# Tuning a nanobody against a DUF1330 protein

The target is a DUF1330 domain-containing protein from Rhodobacterales: MAVTVLALTTLHPGGDAALQTYLDVVGPLMESAGARLVSRHAVARVLAGDGPARYVSLVSYPSEAAVREVFESPAYLALSSVKAAAFSHYEVSLLDRMV

The starting binder is a nanobody: EVKLVESGGGLVQPGGSLRLSCAASGSYSWLDAMGWYRQTPGKQRDLVADINNGGSTKYGDSVKGRFTISRDNTKNTVYLQMNSLKPEDTAVYYCYGEQFGPLKYWGQGTQVTVSS

Backbone model:
């Protein structure tokens, strides 16, 4: 059963090179796992609260196992310093469908 | 890293048509927007058309009604159908793509020449 992953990200100023490095590693992993971008949105205005992040992305995977293929991979796990240089805010969550 | 490869430029008579294609390749080549800009010597690049991932389009005023942009997300390819071409459409046409805003990609440019 297809599952959805939520990414909440804000880019680090001056982090474009690190962002490219991150995508160069994660892109092949996501493609191999069958991931498909559902949508990406920039937060235009925070209406209440502190706001989630600058960007909100939804990515579909064919299964939860496919999600683990990416996020538990050695290549992904090795990205800690790259992620810190690319993103000032980075949260990724597996979503459950409620309706 | 994403790479943009353009095709379809050339010489055409006024009133003619051309179809430009631009394919995005490389891992994670899902671009938030793709489109076309054009440049004549001594001028800045001007928007011709763009299309976002959801299919929303924008056109430059001088090409509205004559050019149509479309996108095939399964092939990561954008197309520009150029009809009723005029000599003032002569320019280098650049494929353009954006990823997360700060990551911008440009093709090499393809010459379009409209001349009798």
């Amino acid at each position: 059963m297809a599952v959805t992953v939520l990414a909440l990200t804000t880019l680090h100023p001056g982090g474009d090179a690190a962002l490219q490095t991150y995508l160069d590693v994660v892109g092949p992993l996501m493609e191999s796992a069958g991931a498909r971008l559902v949508s990406r949105h920039a937060v235009a205005r925070v209406l209440a609260g502190d706001g989630p992040a600058r960007y909100v992305s939804l990515v579909s995977y064919p299964s939860e196992a496919a999600v683990r293929e990416v996020f538990e991979s050695p290549a992904y796990l090795a990205l800690s310093s790259v992620k810190a240089a690319a993103f000032s805010h980075y949260e990724v969550s597996l979503l459950d469908r409620m309706v | 890293e994403v790479k943009l490869v353009e095709s379809g430029g050339g010489l055409v008579q006024p009133g003619g048509s051309l179809r430009l294609s631009c394919a995005a390749s490389g891992s994670y080549s899902w671009l938030d927007a793709m489109g076309w800009y054009r440049q004549t010597p001594g001028k800045q690049r001007d928007l011709v058309a763009d299309i976002n991932n959801g299919g929303s389009t924008k056109y430059g005023d001088s090409v509205k009604g004559r050019f149509t942009i479309s996108r095939d997300n399964t092939k990561n390819t954008v197309y520009l159908q150029m009809n009723s071409l005029k000599p003032e459409d002569t320019a280098v046409y650049y494929c353009y793509g954006e990823q997360f805003g700060p990551l911008k990609y440009w093709g090499q440019g393809t010459q379009v020449t409209v001349s009798s």

The site combines a helical stretch of the target (D16 to M30) with neighboring strands carrying L11, L37, R40 and Y55. It mixes hydrophobic surface with charges of both signs. Numbering is sequential along each chain and follows no antibody scheme.

All structures and outcomes here come from computed models and comparisons between them, not from measurement. Each mutant is built on and compared with the best design so far, and only improvements are carried forward.

## 1. Y28A

Binder Y28, in CDR1, rests on target L23, G27 and M30 and hydrogen-bonds to R40. Honestly, the Y28A mutant looks like a wash in the prediction. Alanine makes no lasting contact, but new contacts from other binder residues to target E31 and L23 may compensate.

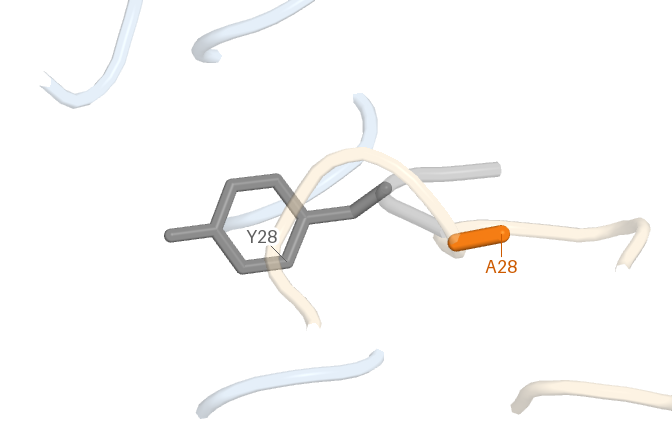
Y28A, with the old binder overlaid on the new pose: old side chain gray, new orange, and no target residue (otherwise blue) near enough to draw. Each close-up shows one of several predicted models, with close polar atoms joined by dashes; the text follows the consensus of the predictions, so the two can differ.

## 2. D32L

Binder D32, in CDR1, forms a salt bridge with target R40. Introducing D32L lowers the predicted affinity. No reliable binding arrangement emerges, probably because leucine cannot pair with arginine's charge.

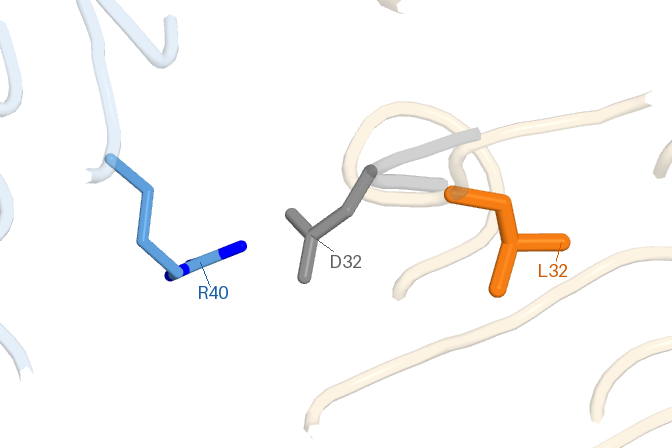
D32L overlaid on the earlier pose, beside target R40.

## 3. P102A

Binder P102, in CDR3, lies against target L11 and D16. For the P102A variant, predicted binding persists about unchanged. Alanine only grazes these residues and target L19, suggesting that the proline ring contributes little.

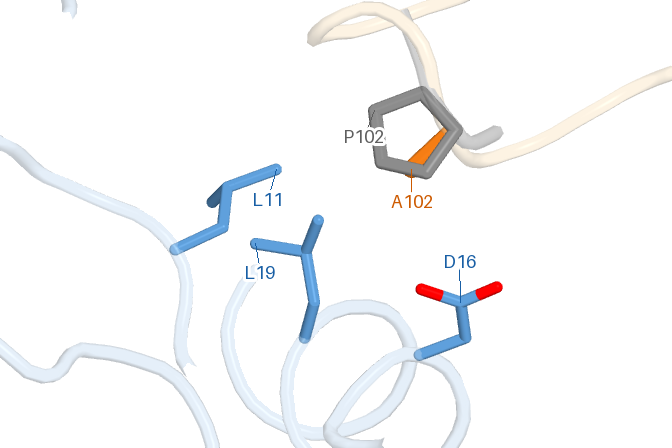
P102A with target L11, D16 and L19.

## 4. S27F/G101T/L103N/Y105T

Binder S27 meets target P28, L103 meets target D16 and L19, and Y105 hydrogen-bonds to target Q20; G101 has no stable partner. Due to these substitutions, the modelled interaction is severely undermined. The binder cannot be placed with confidence, and no single substitution can be blamed.

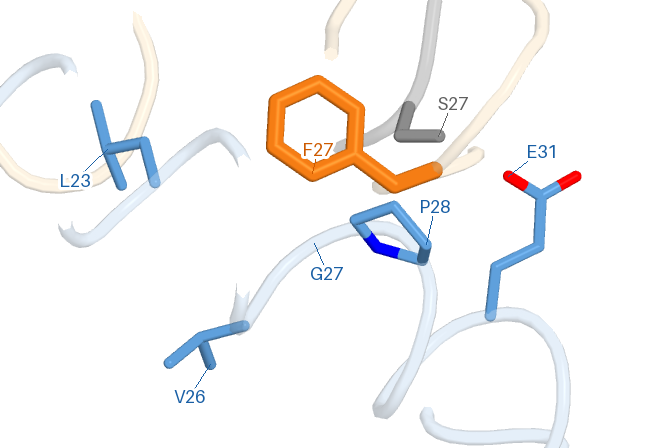
S27F with target L23, G27, P28 and E31.

## 5. N53Y/P102R

Binder N53, in CDR2, brushes target L37, while P102 sits on target L11 and D16. N53Y/P102R is a predicted improvement and is kept.

Tyrosine now packs against target L37. Arginine retains target L11, hydrogen-bonds to the H12 backbone and forms a salt bridge with D16. Its long chain and charged tip seem suited to this mixed patch, though either substitution could supply the gain.

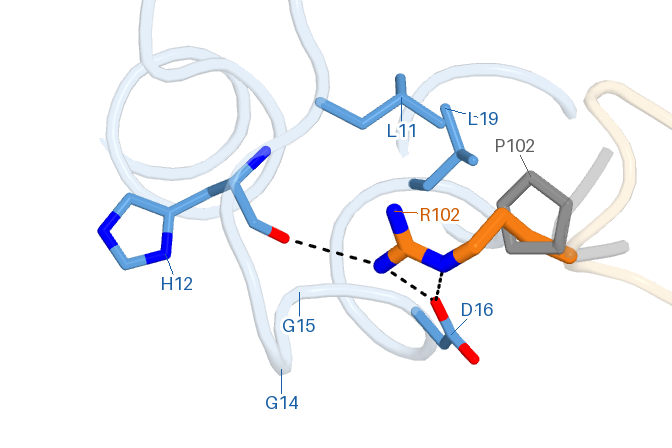
P102R with target L11, H12 and D16.

## 6. W30M/Y53N/Q99R/R102E

Binder W30 covers target M30, A35, R36, L37 and V59. Binder Y53 meets target L37, Q99 grazes target L23, and R102 engages target L11, H12 and D16. This mutant looks like a step backward in the prediction. Its placement is uncertain; glutamate facing target D16 and the loss of tryptophan's broad ring are plausible causes.

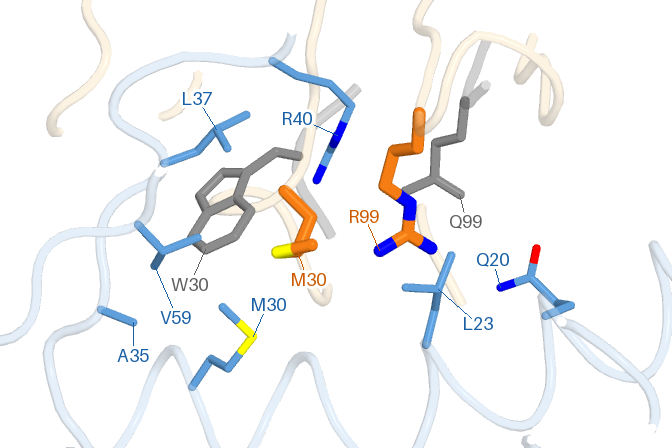
W30M and Q99R with target L23, M30, L37 and V59.

## 7. S27H

Binder S27, in CDR1, now touches and hydrogen-bonds to target D24. Introducing S27H roughly keeps the predicted affinity. Histidine lies on target G27 and P28 and hydrogen-bonds to E31, apparently an even trade.

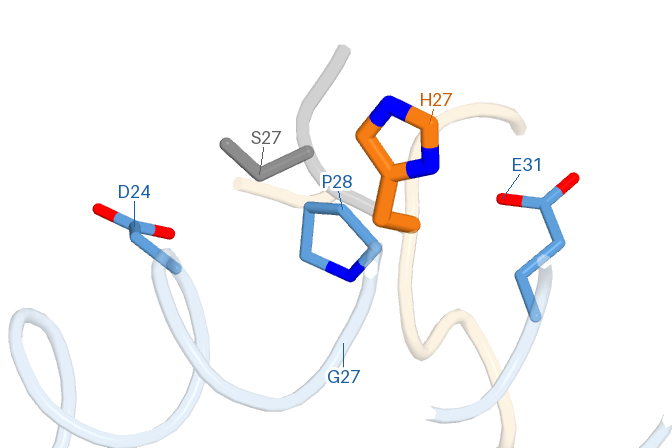
S27H with target D24, G27, P28 and E31.

## 8. S29I/Y53L/F100L/Y105L

Binder S29 grazes target L23, Y53 meets target L37, F100 contacts target L11, R40 and Y55, and Y105 hydrogen-bonds to target Q20. For this variant, computed binding stays about level.

Binder L53 and L105 largely disengage, while L100 contacts target L23 and R40. Binder I29 reaches target A35, R36 and L37, partly replacing W30, which may offset the losses.

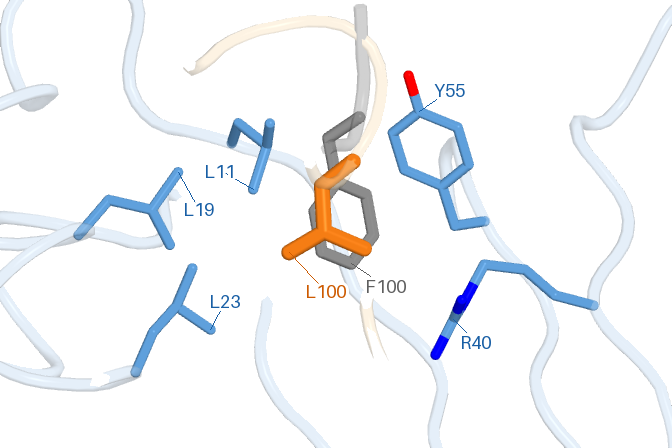
F100L with target L11, L23, R40 and Y55.

## 9. S29G/D32W

Binder S29 skims target L23, and D32 pairs with target R40. Due to S29G/D32W, the predicted interaction is greatly weakened. No dependable pose remains. As with D32L, losing the salt bridge is a likely cause, and glycine may also loosen the loop.

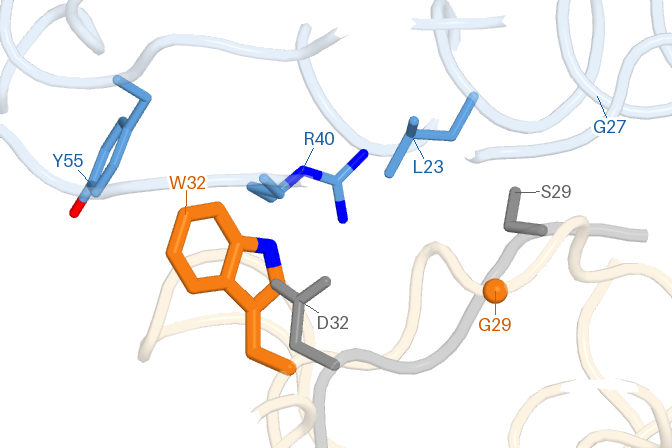
D32W and S29G with target L23, G27, R40 and Y55.

## 10. Y28F/F100M

Binder Y28 here touches target E31, while F100 contacts target L11, R40 and Y55. Y28F/F100M is predicted to be a wash. Phenylalanine meets target L23 and G27, and methionine also settles on L23. New hydrophobic contact with the helix may balance what is lost on the strands.

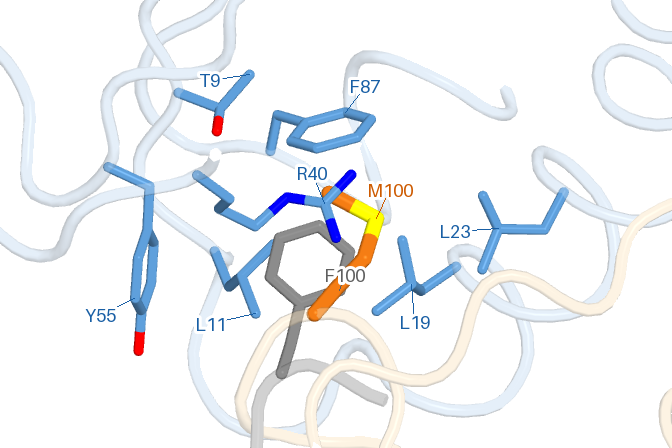
F100M with target L11, L23, R40 and Y55.

## 11. A33I

Binder A33, in CDR1, has no consistent target contact. The A33I mutant looks like an improvement in the prediction and is kept. Isoleucine has no partner either, so contacts do not explain the gain; it might support the loop beside binder D32.

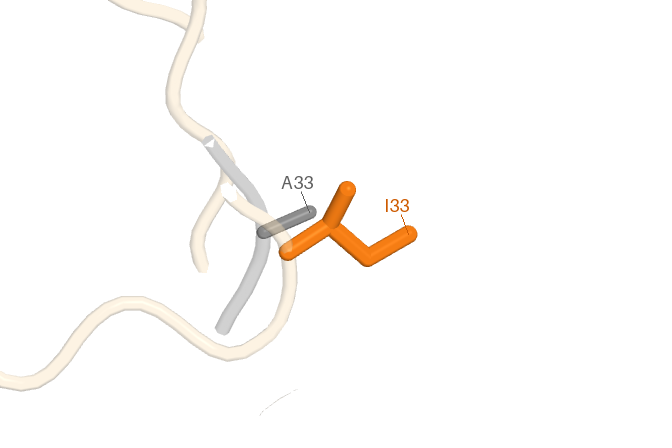
A33I, with no target residue near enough to draw.

## 12. S27V

Binder S27 hydrogen-bonds to target D24 and touches D24 and P28. Introducing S27V lowers the predicted affinity. Valine disengages, binder E1 loses target Q20 and D24, and binder Y28 loses its bond to target R40. The cost may come from this wider rearrangement.

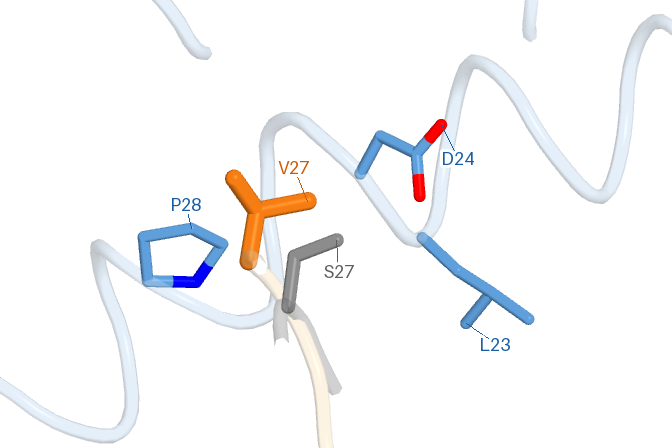
S27V with target L23, D24 and P28.

## 13. R102Q

Binder R102 contacts target L11 and H12 and forms a salt bridge with D16. For the R102Q variant, predicted binding deteriorates. Glutamine keeps the packing and the H12 backbone bond, but offers target D16 only a neutral hydrogen bond. Charge therefore seems to matter, although binder S27 also loses target D24.

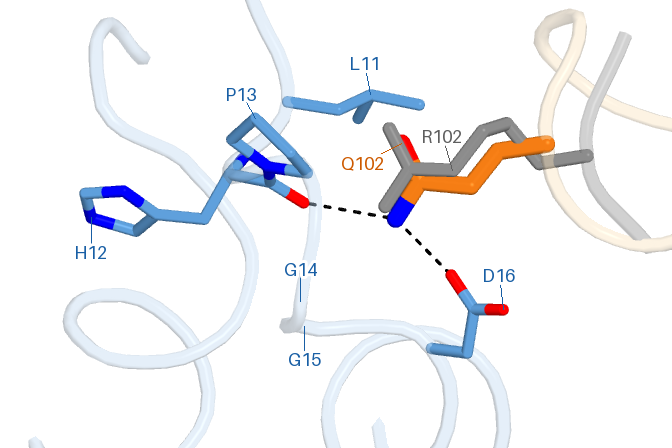
R102Q with target L11, H12 and D16.

## 14. S27R

Binder S27 sits against target D24 and P28, hydrogen-bonding to the former. Due to S27R, the modelled interaction is undermined. Arginine keeps only P28, and contacts elsewhere with target Q20 and D16 thin out. A nearby acid evidently does not guarantee a salt bridge.

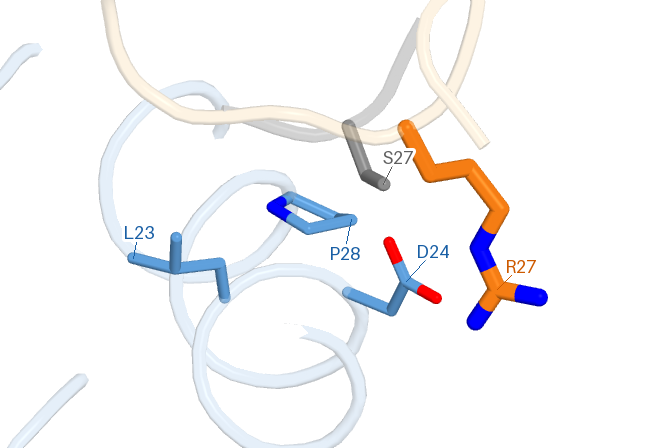
S27R with target L23, D24 and P28.

## 15. S29T

Binder S29, in CDR1, currently has no stable target partner. S29T is a predicted improvement and is kept. Threonine also stays off the target, so contacts offer no explanation; its branched side chain might steady the loop.

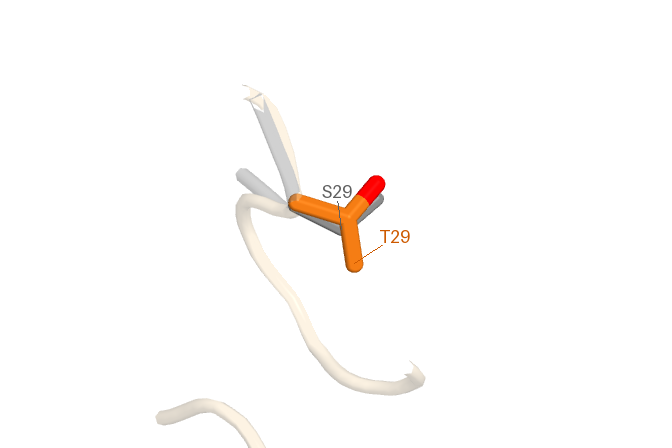
S29T, with no target residue within drawing range.

## 16. D32W/Q99W/F100W/R102T

Binder D32 and R102 form salt bridges with target R40 and D16. Binder Q99 brushes target L23, and F100 contacts target L11, L23, R40 and Y55. Honestly, this mutant looks like a large step backward in the prediction.

Both salt bridges vanish, and binder W100 retains only target Y55. These losses probably outweigh the new packing of binder W99 against target L19 and L23.

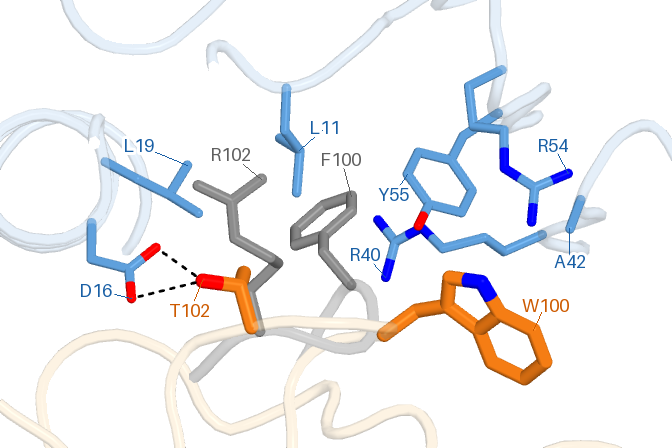
F100W and R102T with target L11, D16, R40 and Y55.

## 17. S27K/Y53F/Q99V/G101R

Binder S27 contacts target D24 and P28, and Y53 meets target L37; binder Q99 and G101 graze target L23 and Y55, respectively. Introducing these substitutions raises the predicted affinity, and all are kept.

Lysine and phenylalanine preserve the earlier packing, though serine's hydrogen bond goes. Valine stays peripheral, and arginine approaches target R54, a potentially repulsive neighbor. Added packing by binder D32, F100 and Y105 may explain the gain, but no substitution can be credited alone.

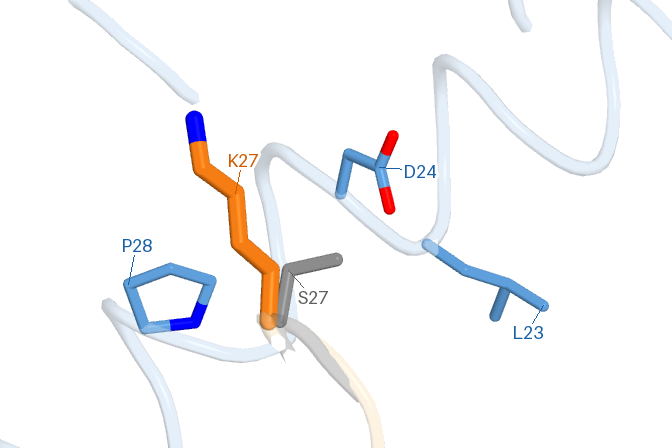
S27K with target L23, D24 and P28.

## 18. Y28K/F100I/R102K/Y105R

Binder Y28 contacts target L23, G27, M30 and R40, and F100 contacts target L11, L19, R40 and Y55. Binder R102 engages target L11, H12 and D16, and Y105 holds target Q20. For this variant, predicted binding deteriorates sharply.

Binder K28 and K102 form salt bridges with target E31 and D16, but hydrogen bonds to target R40, Y55 and H12 disappear. Charge pairing apparently cannot replace these bonds and three aromatic rings.

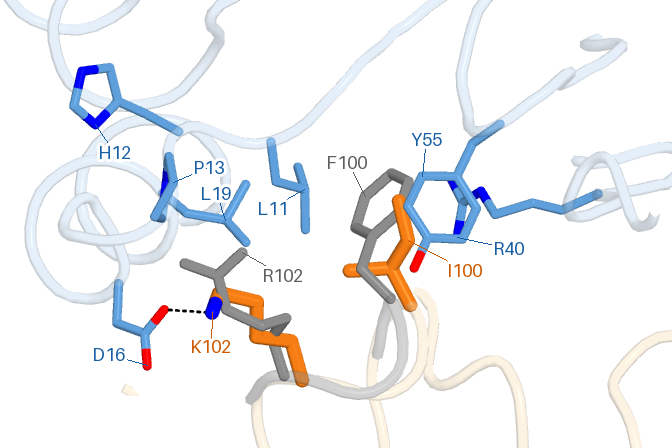
F100I and R102K with target L11, H12, D16, R40 and Y55.

## 19. Y105H

Binder Y105, in CDR3, rests against and hydrogen-bonds to target Q20. Y105H is a predicted setback. Histidine, perhaps too short, scarcely reaches Q20, and binder Y28 also loses target G27 and M30.

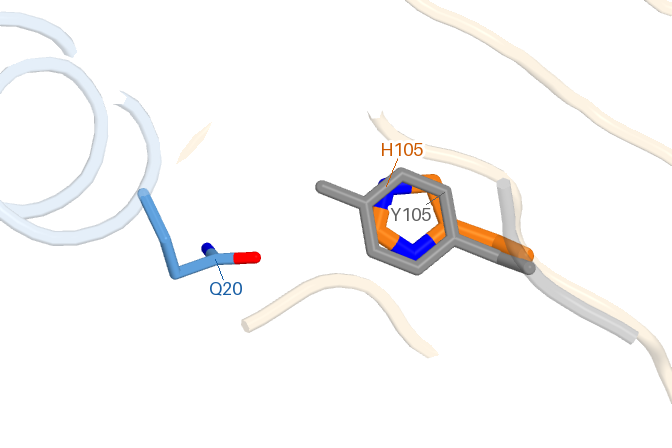
Y105H with target Q20.

## What this target wants

The best design overall is mutant 17: EVKLVESGGGLVQPGGSLRLSCAASGKYTWLDIMGWYRQTPGKQRDLVADINFGGSTKYGDSVKGRFTISRDNTKNTVYLQMNSLKPEDTAVYYCYGEVFRRLKYWGQGTQVTVSS

It carries S27K/S29T/A33I/N53F/Q99V/G101R/P102R and is predicted to bind far better than the start, with a confidently modelled interface.

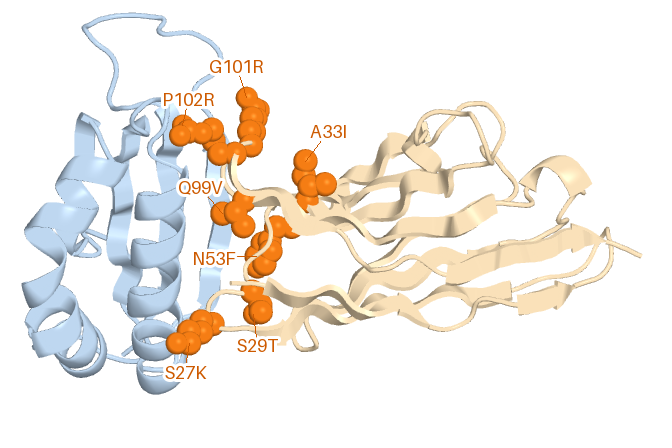
The final complex, with the target pale blue, the binder pale orange and substituted side chains as orange spheres.

The predictions favor two charged anchors: binder D32 against target R40, and binder R102 against target D16 and the H12 backbone. They also favor large hydrophobic side chains: binder W30 and F53 around target L37, binder F100 among target L11, R40 and Y55, and binder L103 on target L19. Binder Y105 suits target Q20.

Binder Y28 is replaceable when other contacts adjust, and leucine or methionine at 100 is tolerated in certain combinations. Binder T29 and I33 are favored without steady target contact.

The predictions argue against bulky nonpolar residues at binder position 32, glutamine for arginine at 102, valine or arginine at 27, and histidine at 105.